User: The target is an Asn/Gln amidotransferase domain-containing protein from Pentapetalae.

Target sequence, possibly a single domain: MILNLNPQELAELIASIKGGTISGKIGKEILFELIAKGGTVKGLIEEKNLVQIVDPAEIEKMVDKVLTENPKQLEQFRAGKTKIQGFFAGQVMKISKGKANPGLLNKILQQKLNATS

Starting nanobody, numbered sequentially along the chain: QVQLQESGGGLVQAGGSLRLSCAASRSSISDSQVNWYRQPPGMQRELVATIFSNGEGYYADSVKGRFTISRDRARNTVYLQMNSLKPEDTGVYYCNALVLDPRTKLVNDYWGQGTQVTVSS

The two are predicted to dock like this:
């Protein structure tokens, strides 16, 4: 099997992960595709519709759903167990199938949890 | 009831690498969110990296691109690979797991005892 990875595309893949365009998990999938078939990182992202969800309104809807569906854990948070904020982030990652941007997700989640009490 | 144990810390020169391990016992953390925190000397504990239950990683800006969090489900262990270490990375590194009790639906947070990382210039 011929390997088709060039340094410029590897650098572009790393930049796309660091910039939040794609997740690390999606980046691994793209890397395997680049090795197997060649192409460009940008082309594969577009072809496979692998862009992270970065629209704050879309993420907010998912956060609202997760908070509504997990009232016991929200009660734990309100009672002072604030380290479980990560549980809600994990639930949003689950329903978004890994596509929600984790940094933006955590920011919105903090805002929602601080505002709703 | 999860018990966590960190290992892999030590003294390393700037630019070096270390791999930390967080081994869990008494219960599985394979489907749990796991976080790495660090406490620099004289400072508050800060979040460094997270691995979500779906395998996605999140990193603080100060370590993004240098650290990689990963999970070995068979060994019930989470790793933090730390490359290009800087003196600013010095501190006690703590593993934290968020475990859902499926019966009560309550989330419990568990902590290891910490492992010292010292990066010399």

All structures and binding effects here come from computation rather than measurement.

What does L106I/D109S do to the nanobody?

Model: Predicted binding is reduced. In the starting CDR3, Leu106 rests against the target's Gln76, and Asp109 forms a salt bridge with its Lys81. The variant cannot be placed reliably, so its contacts are unknown. Serine has no charge to offer that lysine, a plausible cause.

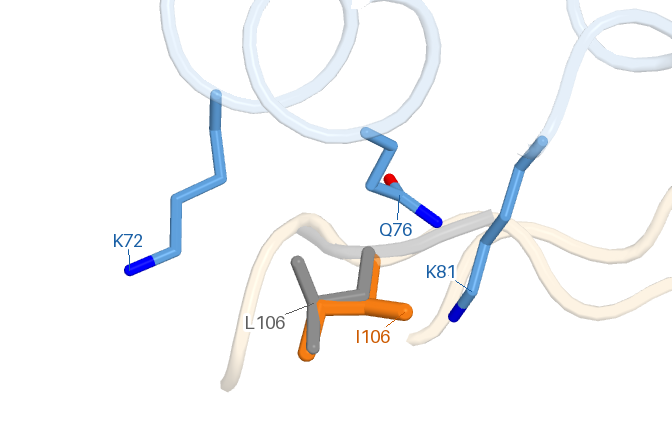
L106I near the target's Lys72, Gln76 and Lys81, with the old side chain gray, the new one orange and target residues blue. These views use one predicted model apiece and draw its polar contacts as dashes; the discussion ignores those that don't recur across predictions.

User: And L106I paired with T104L?

Model: Computed binding goes down. The binder's Thr104 hydrogen-bonds to the target's Lys72 through the backbone, which leucine could also do, so that contact offers little explanation. No dependable pose emerges, and the starting design remains the running best.

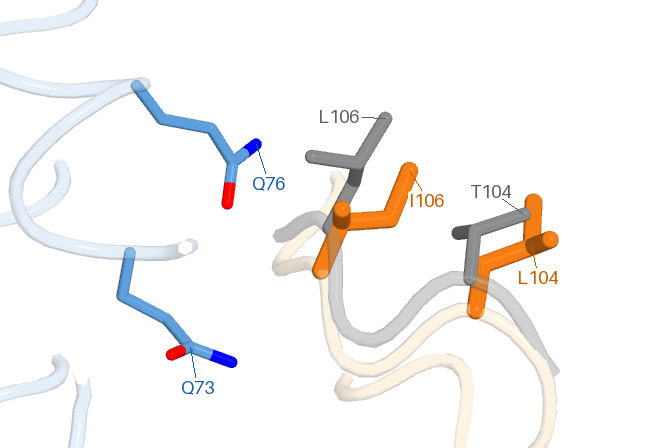
T104L/L106I beside the target's Gln73 and Gln76.

User: What about L98S/N108Q/D109E, all in CDR3?

Model: The modelled interface deteriorates. Originally, Leu98 covers the target's Gly86, while Asn108 grazes Lys81 and Asp109 pairs with it. The variant's position is uncertain. Serine may cover too little surface, or the longer glutamate may fit poorly despite keeping the charge.

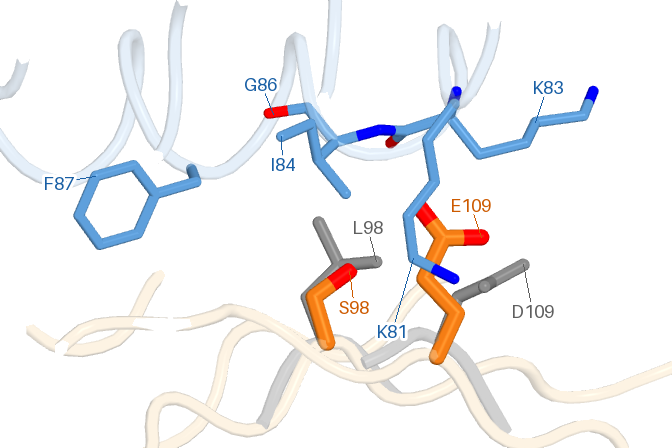
L98S and D109E laid onto the earlier pose, near the target's Lys81, Lys83, Gly86 and Phe87.

User: How does E56D/Y58F/V107E fare?

Model: Predicted affinity falls, and no clear binding mode remains. Beforehand, the binder's Glu56 hydrogen-bonds to the target's Ser23, Tyr58 lies against Pro102 and Gly103, and Val107 meets Ile84 and Phe87. A charge on that hydrophobic pair is probably costly, though the other replacements may contribute.

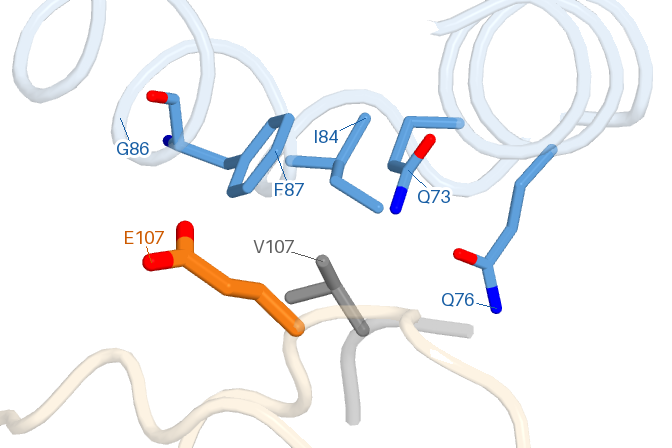
V107E near the target's Gln76, Ile84 and Phe87.

User: What happens with F52L/V107I?

Model: Computed binding goes up, making this the running best. In CDR2, Phe52 lies over the target's Ala89, Gly90 and Met93, whereas Leu52 touches Gly90 and Lys94. Ile107 keeps valine's contacts with Ile84 and Phe87 and its backbone hydrogen bond to Gln76. The binder's Leu98 also gains the target's Phe87, while Glu56 loses Lys25. A flexible leucine may fit this helix better, but neither replacement is tested alone.

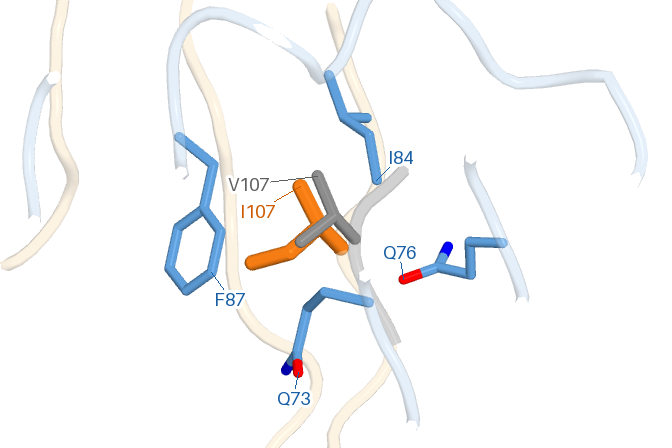
V107I beside the target's Gln76, Ile84 and Phe87.

User: From there, what does Q33D/L106R do?

Model: Predicted binding is sharply reduced, with no trustworthy pose. In the running best, CDR1's Gln33 hydrogen-bonds to the backbone of the target's Gly86, and Leu106 leans on Gln76. The shorter aspartate may be unable to make that bond, and arginine could be repelled by the target's nearby Lys72.

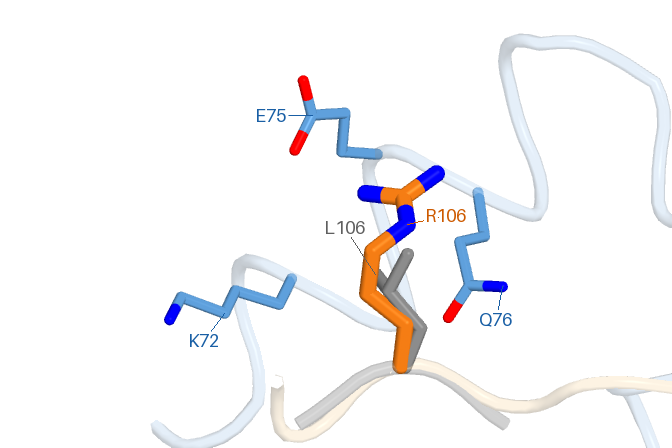
L106R near the target's Lys72, Glu75 and Gln76.

User: And I107V/N108D?

Model: The modelled interface improves, and both replacements are carried forward. Val107 retains isoleucine's contacts with the target's Gln76, Ile84 and Phe87. Where Asn108 only brushes the target's Lys81, the similarly sized Asp108 forms a salt bridge, joining Asp109. The new charge pair is the likelier explanation, although this round does not isolate it.

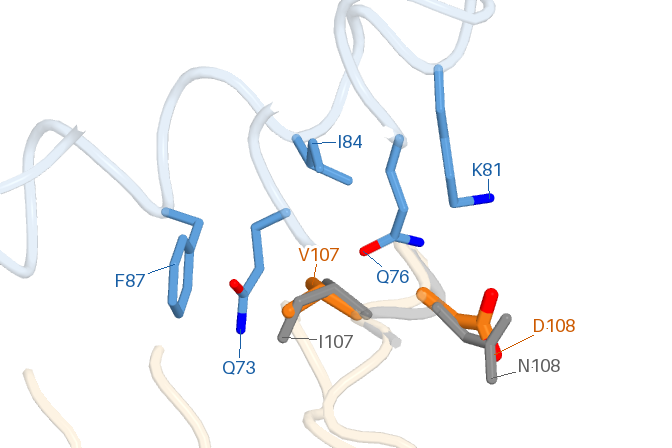
I107V/N108D with the target's Gln76, Lys81, Ile84 and Phe87.

User: What comes of L52I/S53R/D109L?

Model: Predicted affinity falls steeply, and the variant has no settled placement. Before the change, Leu52 contacts the target's Gly90 and Lys94, Ser53 skims Lys94, and Asp109 pairs with Lys81 while touching Lys83. Adding a positive charge near one lysine and removing a negative charge near two others probably both hurt.

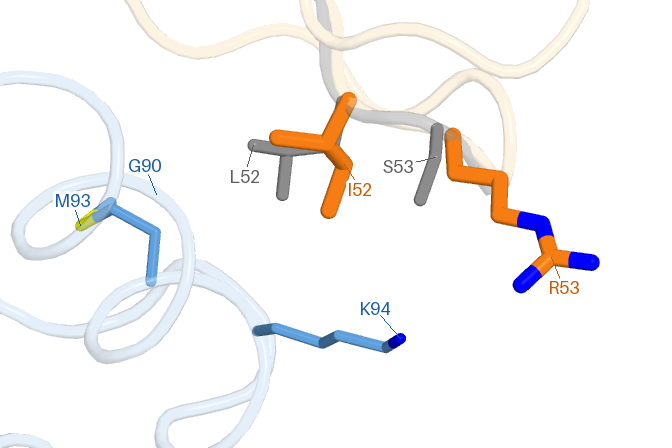
L52I and S53R laid onto the earlier pose, by the target's Gly90, Met93 and Lys94.

User: How about V107Q/D109N?

Model: Computed binding goes down a long way, leaving the pose unresolved. Glutamine would put a polar amide where Val107 meets the target's Ile84 and Phe87. Asparagine resembles Asp109 in shape but cannot form its salt bridge to the target's Lys81. Either mismatch could matter.

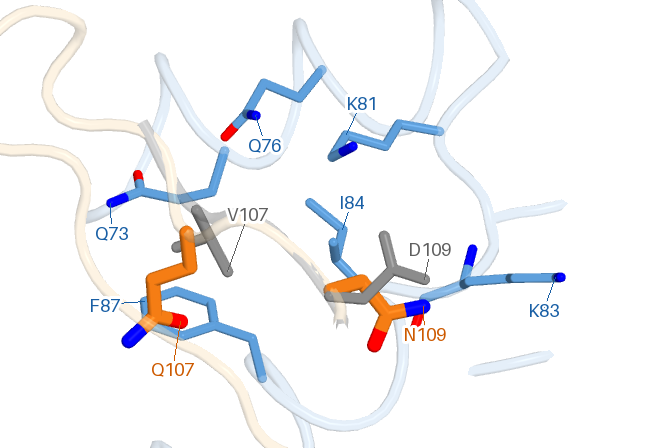
V107Q/D109N laid onto the earlier pose, near the target's Lys81, Lys83, Ile84 and Phe87.

User: What is the effect of Q33M/T104K?

Model: The modelled interface deteriorates badly, and the binder cannot be located with confidence. Methionine lacks the amide with which Gln33 can bond to the target's Gly86 backbone. Thr104 now only grazes the target's Lys72, but a lysine there might bring like charges together.

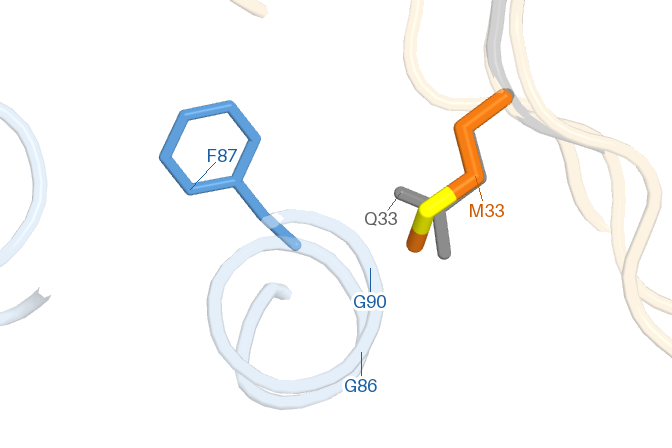
Q33M laid onto the earlier pose, beside the target's Gly86, Phe87 and Gly90.

User: And Q33Y/Y58H?

Model: Predicted binding is greatly reduced, without a reliable pose. A bulky tyrosine may disrupt Gln33's close approach to the target's Gly86, and histidine offers less hydrophobic surface than Tyr58, which now rests on the target's Met93. All three replacements of Gln33 accompany large losses, suggesting it matters, though each has a partner.

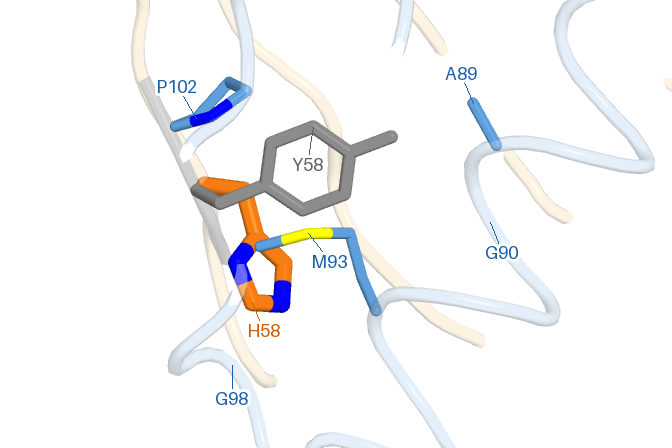
Y58H laid onto the earlier pose, near the target's Met93, Gly98 and Pro102.

User: What does L106I/D108E give?

Model: Predicted binding is essentially unchanged, so the running best stays. Ile106 keeps leucine's contact with the target's Gln76 and adds Lys72, while Glu108 preserves the salt bridge to Lys81. Both positions seem to tolerate similar chemistry. That hints that the partners of L106I caused the losses in the first two rounds, although the background differs.

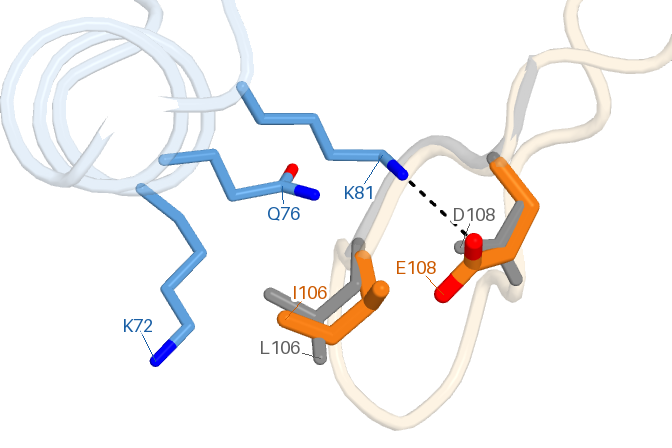
L106I/D108E beside the target's Lys72, Gln76 and Lys81.

User: What about L52V/Y58L/D109L?

Model: Predicted affinity falls heavily, and no firm pose is found. Smaller side chains might loosen the contacts of Leu52 with the target's Gly90 and Lys94, and of Tyr58 with Met93. Leucine at 109 again removes a salt bridge to the target's Lys81, a loss this variant shares with several other poor ones.

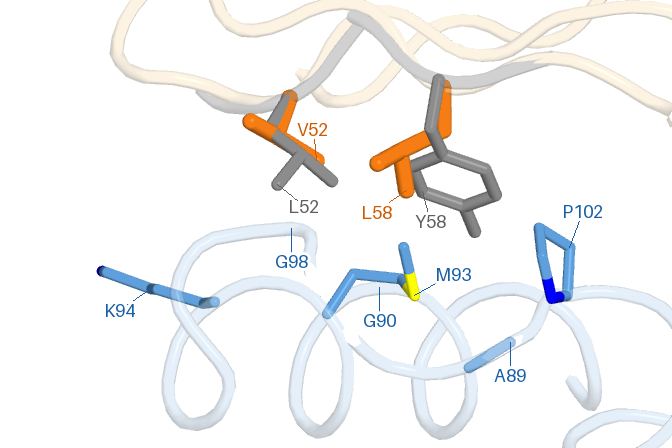
L52V and Y58L laid onto the earlier pose, near the target's Gly90, Met93, Lys94 and Pro102.

User: How does L100T/L106S turn out?

Model: Computed binding goes down. Position 100 is marginal either way, with leucine brushing the target's Gln73 and threonine its Phe87. Leu106 sits firmly against the target's Gln76, but Ser106 makes only glancing contact with it and Lys72. Serine is probably too small to cover this spot.

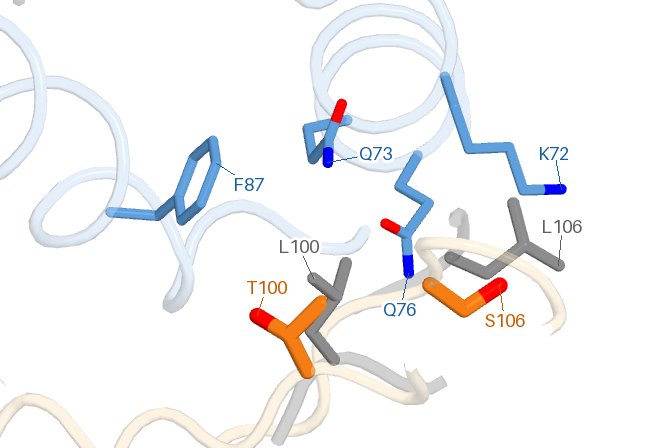
L100T/L106S near the target's Lys72, Gln73, Gln76 and Phe87.

User: And K105G/V107I?

Model: The modelled interface deteriorates. Gly105 keeps the backbone hydrogen bond to the target's Gln73 but loses Lys105's contact with Lys72. Ile107 has the same partners as valine. The missing side chain, or glycine's added flexibility, is therefore the more likely cause.

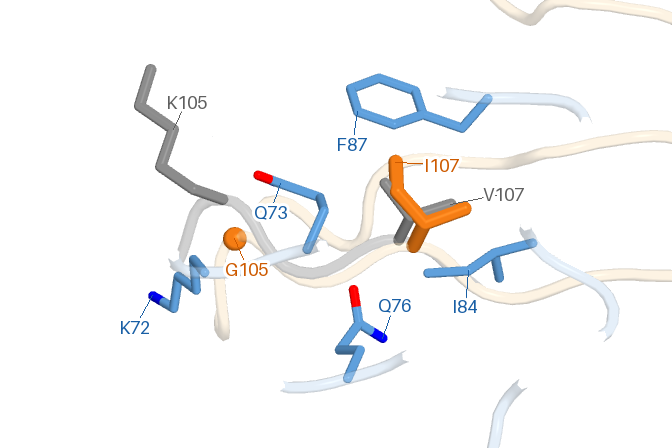
K105G/V107I with the target's Lys72, Gln73, Gln76, Ile84 and Phe87.

User: What happens with T50I/Y58P/Y59H in CDR2?

Model: Predicted affinity rises greatly, and this becomes the running best. The pose shifts. Thr50 has no stable contact, but Ile50 nestles against the target's Ala89, Gly90, Met93 and Pro102, a nonpolar patch suited to its hydrocarbon side chain. Position 58 moves from the target's Met93 to Lys97, and His59 gives up tyrosine's faint touch on Pro102.

The binder's framework Leu47 also gains the target's Pro102 and Asn106, and Asp109 gains Ile84. Removing the bulky Tyr58 may give Ile50 room, but the three replacements share the credit.

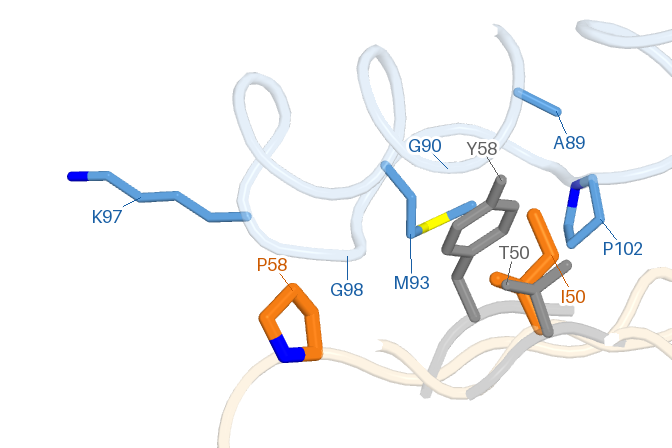
T50I and Y58P, with the old binder laid onto the new pose, near the target's Ala89, Gly90, Met93, Lys97 and Pro102.

User: What does restoring two original residues with L52F/P58Y do?

Model: Computed binding goes down sharply as the pose moves. Phe52 touches the target's Gly90 and Met93 instead of Gly90 and Lys94, and Tyr58 meets Pro102 instead of Lys97. The binder's Leu47 loses both Pro102 and Asn106, and Ile50 loses Ala89. The rings may hold the binder away from this patch, and Ile50 apparently cannot sustain the gain regardless of its neighbors.

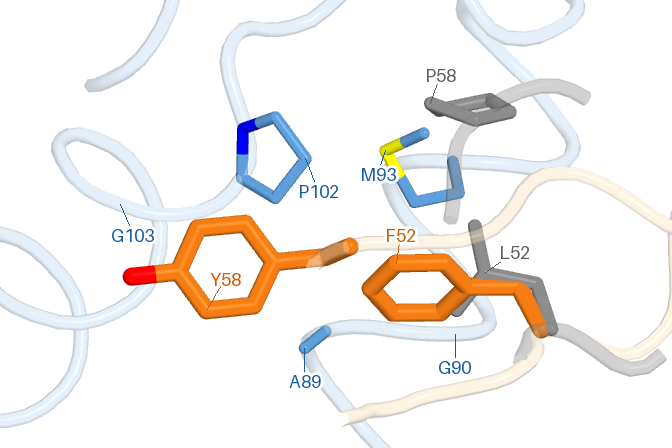
L52F/P58Y, with the old binder laid onto the new pose, near the target's Ala89, Gly90, Met93 and Pro102.

User: And I50T/P58M?

Model: Predicted binding is much reduced, again with a shifted pose. Thr50 holds none of isoleucine's contacts steadily. Met58 leaves the target's Lys97 for Met93 and Pro102, and the binder's Leu47 loses the target's Asn106. Methionine thus covers part of the patch but seems a poor substitute for Ile50 with Pro58.

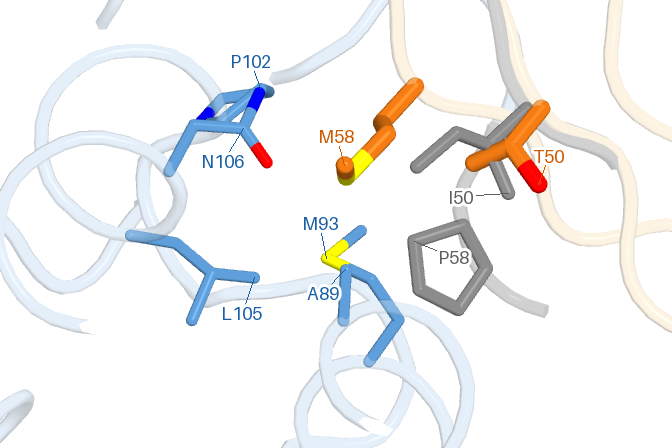
I50T/P58M, with the old binder laid onto the new pose, near the target's Ala89, Met93, Pro102 and Asn106.

User: Which design is best overall?

Model: The one from round sixteen, carrying T50I/F52L/Y58P/Y59H/N108D. Its predicted binding is greatly improved over the start, and its interface is modelled with confidence.

Final sequence: QVQLQESGGGLVQAGGSLRLSCAASRSSISDSQVNWYRQPPGMQRELVAIILSNGEGPHADSVKGRFTISRDRARNTVYLQMNSLKPEDTGVYYCNALVLDPRTKLVDDYWGQGTQVTVSS

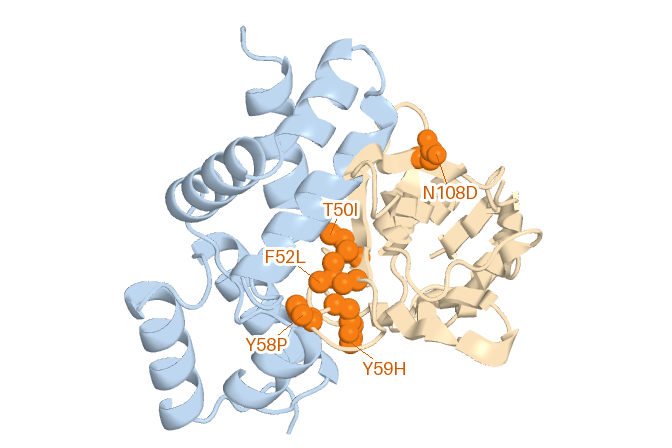
The final complex, with the target pale blue, the binder pale orange and side chains that differ from the start as orange spheres.

User: What does this target want from a binder?

Model: The predictions favor nonpolar cover for the target's Ala89, Gly90, Met93 and Pro102, supplied by Ile50 with Leu47 and Leu52 nearby and a compact Pro58. They also favor Gln33 bonding to the target's Gly86 backbone.

In CDR3, they favor Leu98 over the target's Gly86 and Phe87, leucine or isoleucine at 106 against Gln76, and valine or isoleucine at 107 against Ile84 and Phe87. The backbone of 105 and 107 anchors the loop to the target's Gln73 and Gln76, while an acid at 108 and aspartate at 109 engage its Lys81.

Since replacements always come in groups, the warnings are inferences: avoid polar residues at 107, a neutral 109, very small residues at 105 or 106, new positive charges near the target's lysines, and aromatic rings at 52 and 58 together alongside Ile50.